# Shaping a minibinder for a HEAT repeat protein

The target is a HEAT repeat-containing protein from Bacillales, or possibly one domain of it: MDLLLEGILSNNMNERNKAIEKIIMEKPVKLKSDLLQIALEGPTYAKLGALKSYGNIISKDEIGTILEFTKNKNWHMRLEALKCIANLMGKDSLKILKPFLEDKAYGVRSEVELIISNFKK

The starting design is a 69-residue minibinder: MIEDMTEAQARAAIRELMEEFRRRGGAAAERLLEHARQDLEDVEPEDGDPRELLIFALEQLIESARKLD

Predicted complex (target, then binder):
Amino acid sequence: MDLLLEGILSNNMNERNKAIEKIIMEKPVKLKSDLLQIALEGPTYAKLGALKSYGNIISKDEIGTILEFTKNKNWHMRLEALKCIANLMGKDSLKILKPFLEDKAYGVRSEVELIISNFKK
Amino acid sequence: MIEDMTEAQARAAIRELMEEFRRRGGAAAERLLEHARQDLEDVEPEDGDPRELLIFALEQLIESARKLD
């Protein structure tokens, strides 16, 4: 197993964070499928880091694979998906983000408001 | 260590962070206070193991709190 994937799957927060940082820096595109699988079906504690890592190594035309996470029951997962979409699409993400100003979770509503306000600068 | 917490310990740690956010004040800390309140209220058995969900929430709050400094 790749050492970066071992780090993402660690139950230790510091080891997961180290792996996430390395993935963002090195952008190991060969890990895309494994990271997506962990985000979908991995341990609860590993899912967010896997999604964050995946979103930082995919290209704009792969955003379709992120969209299902905007419907996740966990608001942290929904927000991470929206952040990935905003980072990849920039202002073009507005039509996707705007409905989440009415999300059930305060965390999603408040962070999406900030993201949208930064586009209007 | 965090990964070894019981559900009760994770709830107590989140409440401790909430008190710190209240003391610090300001828009960013108030936002994190509301994130924490929601995480404590949104633990439903059908969403997963409450212990795991609370430890996950605690970890996110710790990471976010580091950015306040």

The site is mostly helical. The binder's second helix lies against target Trp75, His76 and the stretch from Ala105 to Leu114. Its third helix meets target Met13, Arg16, Asn17, Thr44, Leu48 and His76. All structures and binding changes here are computed predictions, not measurements. Each variant adds one mutation to the working design, the best so far, and is compared with it.

## Helices 2 and 3 and the loop between them

What happens when E52D shortens an acidic side chain in the binder's third helix?

Result: The variant ranks lower and is set aside. Binder Glu52 rests against target Thr44 and hydrogen-bonds to it, whereas Asp52 keeps only the packing, probably because its reach is shorter. Binder Glu3 also loses contact with target Asn11.

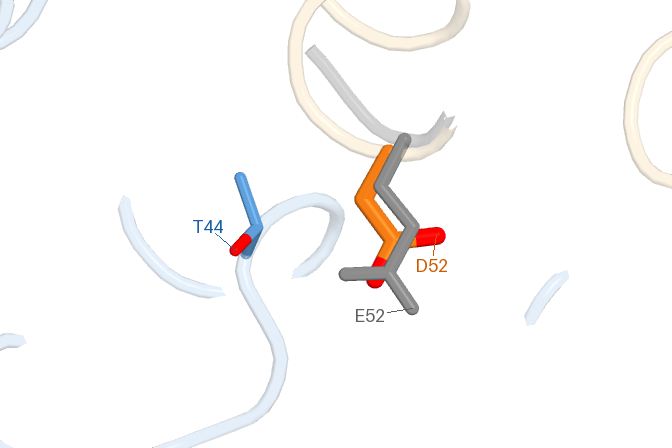
E52D beside target Thr44, with the old side chain in gray, the new one in orange and the target in blue. Only one of the repeated predictions is pictured each time, with dashes for its possible hydrogen bonds; a bond that most other predictions lack is treated as absent in the text.

How does H35F, which puts a hydrocarbon ring in the second helix, fare?

Result: It ranks far lower. Binder His35 sits among target Trp75, Tyr106, Gly107 and Glu111, but with phenylalanine the binder cannot be placed reliably. Histidine's polar nitrogens may matter in this partly polar setting, and His35 stays.

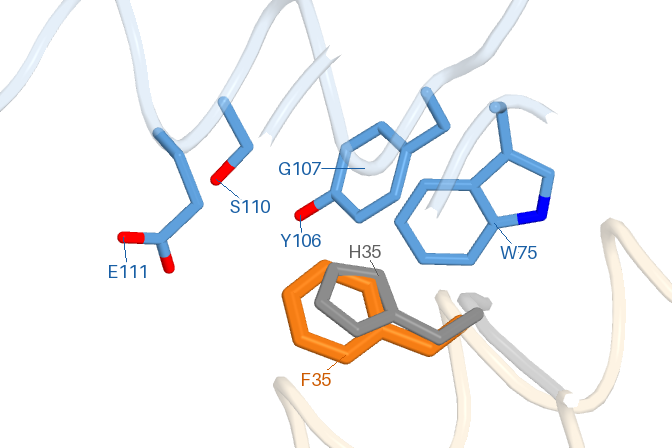
H35F with target Trp75, Tyr106, Gly107, Ser110 and Glu111.

R31L trades a long, charged side chain in the same helix for a shorter, nonpolar one. What follows?

Result: The mutation is predicted to impair binding and is dropped. Binder Arg31 lies along target Tyr106, Ser110 and Leu114, while Leu31 reaches only Tyr106. Arginine's length seems to cover surface that leucine cannot.

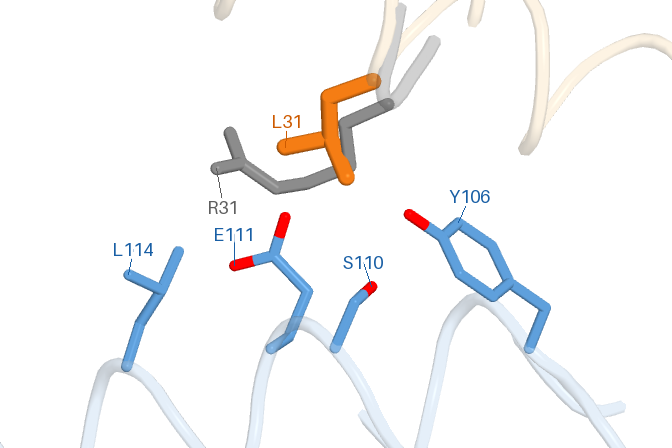
R31L with target Tyr106, Ser110, Glu111 and Leu114.

What does E46F do in the binder loop leading to the third helix?

Result: This variant ranks far below the working design. Binder Glu46, which is retained, only grazes target Lys73, and the phenylalanine version yields no trustworthy complex. So slight a contact does not explain so large a drop.

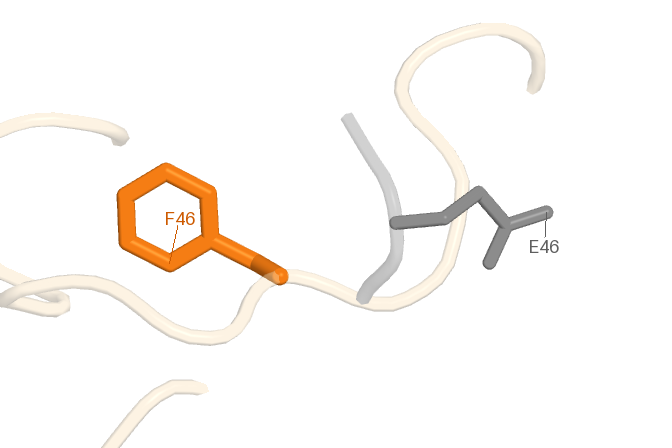
E46F laid onto the earlier design's pose, with no target residue close enough to draw.

## Around target Trp75 and His76

L53Y brings an aromatic ring into the binder's third helix. How does the ranking respond?

Result: The variant ranks higher and becomes the working design. Binder Leu53 brushes target Thr44 and Asn74, while Tyr53 lightly touches Asn74, Trp75 and His76. Binder Glu52 stops packing against Thr44. Tyrosine may suit the edge of this aromatic patch, though such faint contacts are weak evidence.

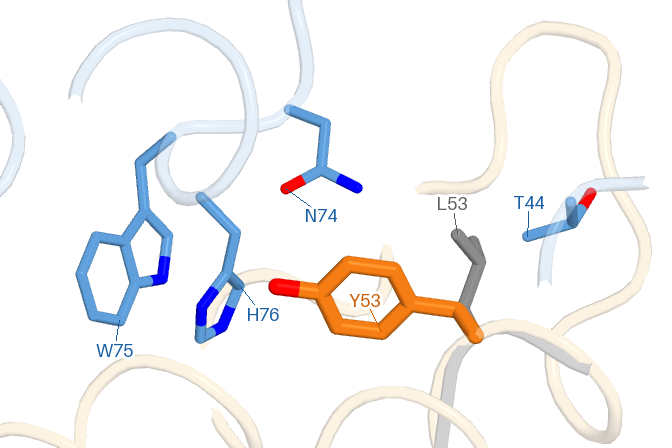
L53Y with target Thr44, Asn74, Trp75 and His76.

What is the effect of H35Y in the second helix?

Result: It is predicted to improve binding and is carried forward. In the working design, binder His35 contacts target Trp75, Tyr106 and Glu111 and hydrogen-bonds to Ser110. Tyr35 keeps these interactions, extends its packing to Gly107 and Ser110, and adds a hydrogen bond to Glu111. Its ring plausibly suits the aromatic neighbours while its hydroxyl satisfies the polar ones.

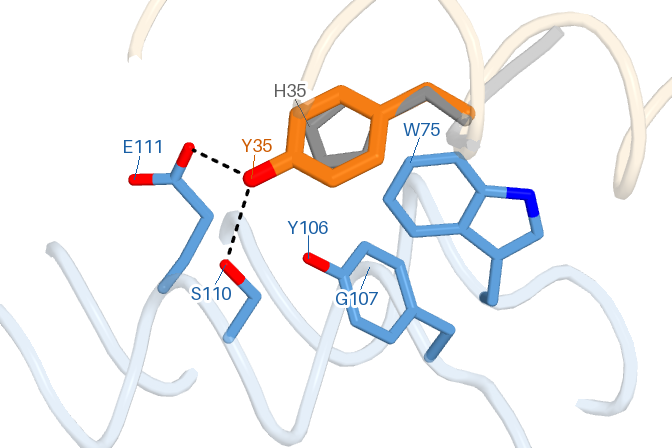
H35Y with target Trp75, Tyr106, Gly107, Ser110 and Glu111.

One helical turn along, D39V replaces a carboxylate with a branched hydrocarbon. Where does this variant rank?

Result: It ranks far lower, so the aspartate stays. Binder Asp39 hydrogen-bonds to target Trp75 and His76 and packs against the tryptophan. Valine's side chain cannot form such bonds and hardly reaches either ring, which likely accounts for the drop. Elsewhere, binder Tyr35 loses its packing with target Ser110, while binder Glu52 regains its packing with target Thr44.

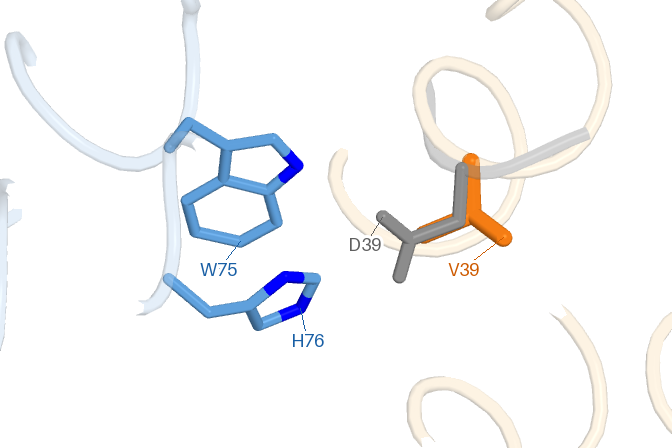
D39V with target Trp75 and His76.

Does S64N, near the end of the third helix, alter the prediction?

Result: The ranking is about the same, and the mutation is not adopted. Neither serine nor asparagine at binder position 64 makes a lasting contact with the target.

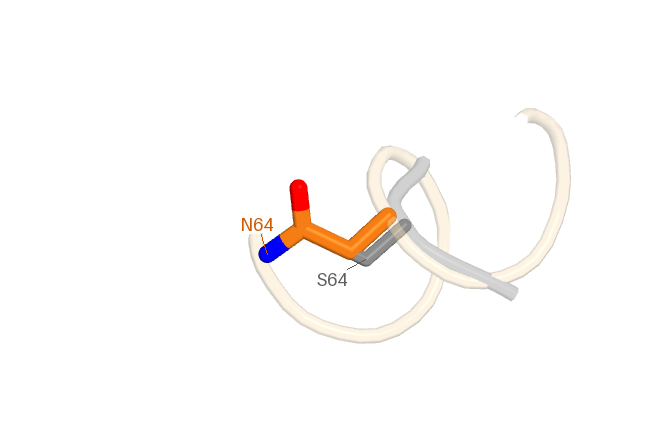
S64N, with no target residue near enough to show.

What comes of D42I, which makes a loop residue just past the second helix nonpolar?

Result: The variant ranks higher, and Ile42 joins Tyr35 and Tyr53 in the working design. Binder Asp42 skims target Trp75, Ile42 has no consistent partner, and binder Glu52 loses its hydrogen bond to target Thr44. These contacts leave the gain unexplained.

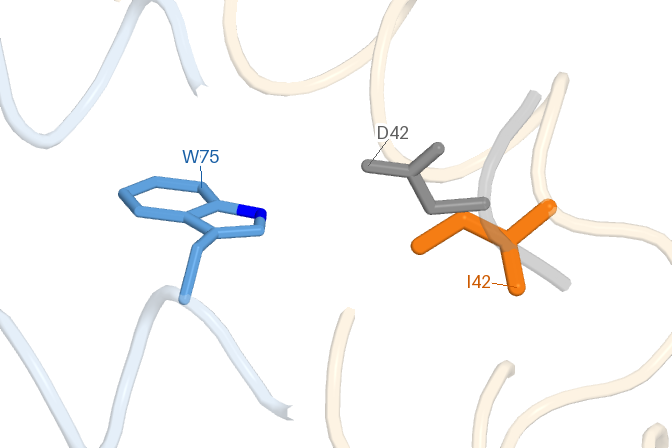
D42I with target Trp75.

Y35F removes only the hydroxyl from binder Tyr35. What is the outcome?

Result: It is predicted to impair binding greatly, and tyrosine is kept. Phe35 packs against target Trp75 and His76, losing the hydrogen bonds to Ser110 and Glu111 along with the packing against those residues, Tyr106 and Gly107. Together with H35F, this suggests that a ring here needs a polar group to seat it.

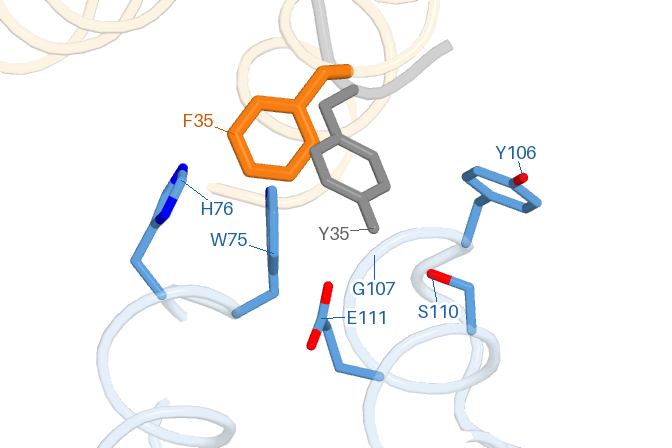
Y35F with target Trp75, His76, Tyr106, Gly107, Ser110 and Glu111.

## Helix 3 beside target Asn17 and Thr44

How does E63L, an exchange of acid for hydrocarbon, compare?

Result: It ranks about level with the working design, which is left as it is. Binder Glu63 leans on target Met13 and hydrogen-bonds to Asn17, while Leu63 packs against both. The added packing may offset the lost bond.

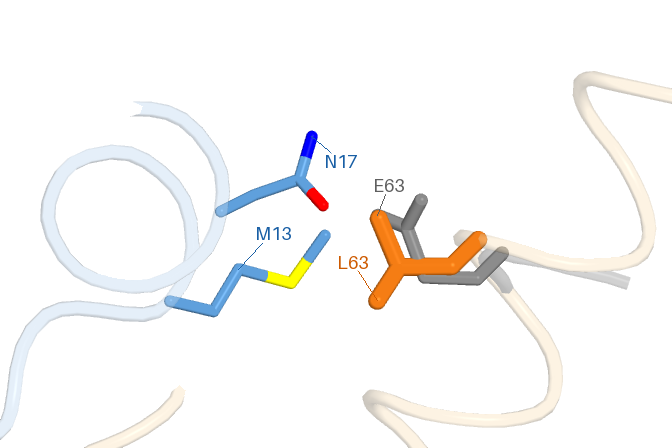
E63L with target Met13 and Asn17.

What does E52D do now that the binder carries Tyr35, Ile42 and Tyr53?

Result: Again it ranks lower and is discarded. Binder Glu52 now only brushes target Thr44, and Asp52 has no stable contact. Binder Gln38 also loses its packing with target Trp75. The hydrogen bond to Thr44 is already absent, so its loss cannot explain both results, though side-chain length may still matter.

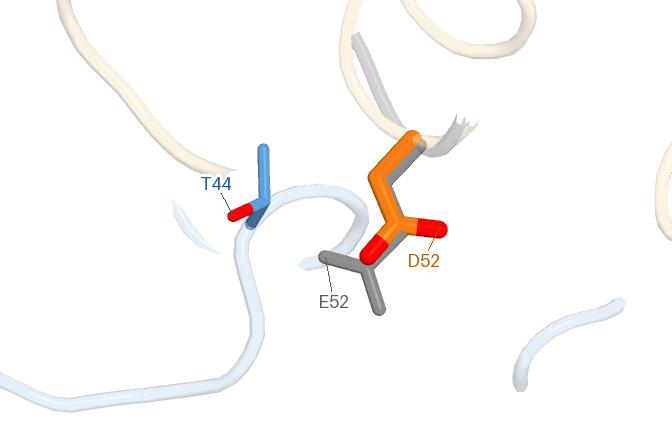
E52D with target Thr44.

## Charges on and behind the binding face

E34Q turns an acid in the second helix into an amide. What does the model predict?

Result: The variant ranks far lower and is not kept. Binder Glu34 lies against target Tyr106, but with glutamine no dependable arrangement emerges. The side chains are similar in size, so charge may matter, although the packing contact does not show why.

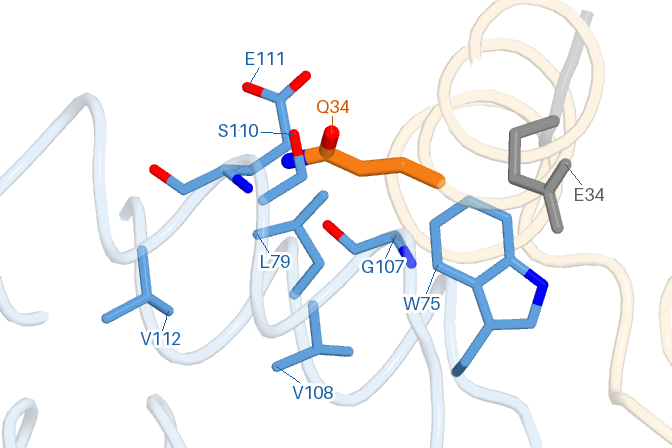
E34Q laid onto the earlier design's pose, with target residues including Trp75, Gly107, Ser110 and Glu111.

What happens when E19R reverses a charge in the binder's first helix?

Result: The mutation is predicted to impair binding severely, so Glu19 remains. Neither residue touches the target steadily, but binder Asp47 loses its packing against target Lys47. The effect may be indirect, through overall charge or the binder's fold; the contacts do not settle it.

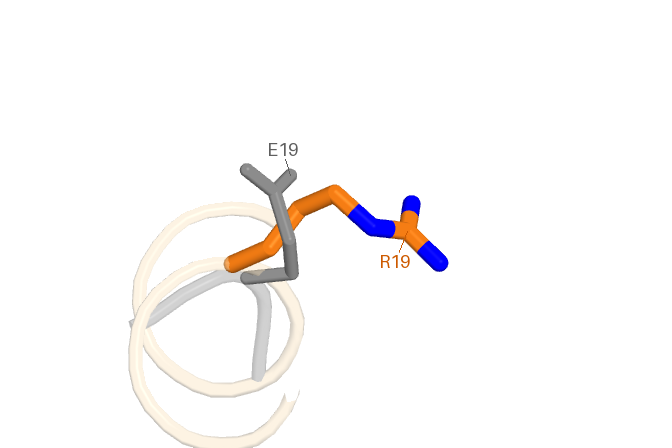
E19R with the old binder laid onto the new pose and no target residue close enough to draw.

## Helix 2 facing target Trp75 and Glu111

How does D39Y, which offers a ring and a hydroxyl in place of a carboxylate, perform?

Result: It ranks far lower and is left behind. Binder Asp39 packs against and hydrogen-bonds to both target Trp75 and His76, whereas the tyrosine variant cannot be positioned with confidence. With D39V, this points to a need for a compact hydrogen-bond acceptor.

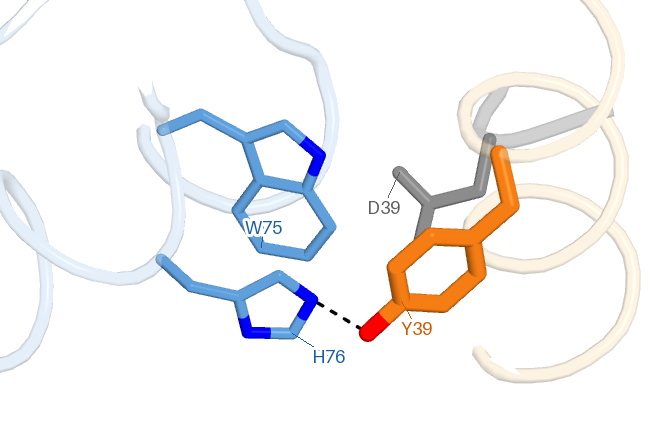
D39Y with target Trp75 and His76.

Y35K gives the binder a flexible, positively charged side chain. How does it measure up?

Result: Lysine ranks lower, and Tyr35 stays. Binder Lys35 still packs against target Trp75, Tyr106, Gly107 and Glu111 and forms a salt bridge with Glu111, but it loses Ser110. Binder Asp47 also stops packing against target Lys47. A polar tip that engages Glu111 may be why lysine costs less than phenylalanine.

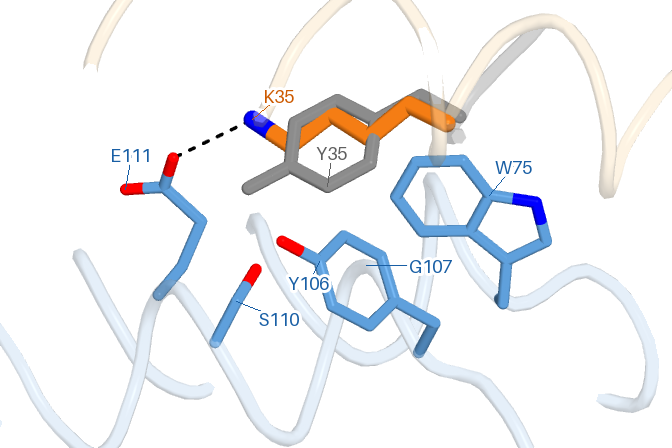
Y35K with target Trp75, Tyr106, Gly107, Ser110 and Glu111.

## The whole interface

The best design carries H35Y, D42I and L53Y, ranks far higher than the start and has a confidently predicted interface: MIEDMTEAQARAAIRELMEEFRRRGGAAAERLLEYARQDLEIVEPEDGDPREYLIFALEQLIESARKLD

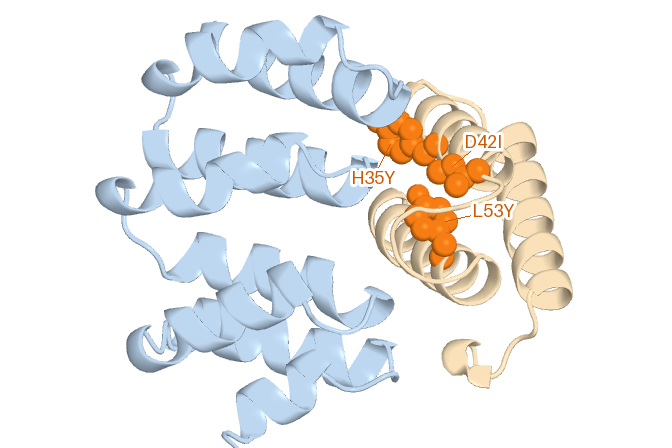
The final complex, with the target in pale blue, the binder in pale orange and side chains that differ from the start as orange spheres.

The predictions favor a second helix that combines packing with well-placed polar groups. Binder position 35 does best with tyrosine, its ring against target Trp75 and Tyr106 and its hydroxyl toward Ser110 and Glu111. Position 39 favors aspartate, bonded to target Trp75 and His76. Nearby, the long Arg31 and acidic Glu34 of the binder outrank their replacements.

On the third helix, binder Phe56 and Gln60 cover target Leu48 and His76, and binder Glu59 pairs with target Arg16, though no variant tests these. Binder positions 63 and 64 tolerate the mutations tried, while Ile42 and Tyr53 are favored despite little direct contact.

The predictions argue against a ring with no polar group at binder position 35, a nonpolar or bulky residue at 39, and a shorter acid at 52. They also urge care with binder Glu19 and Glu46, where the replacements tried are costly even though neither glutamate has much contact with the target when tested.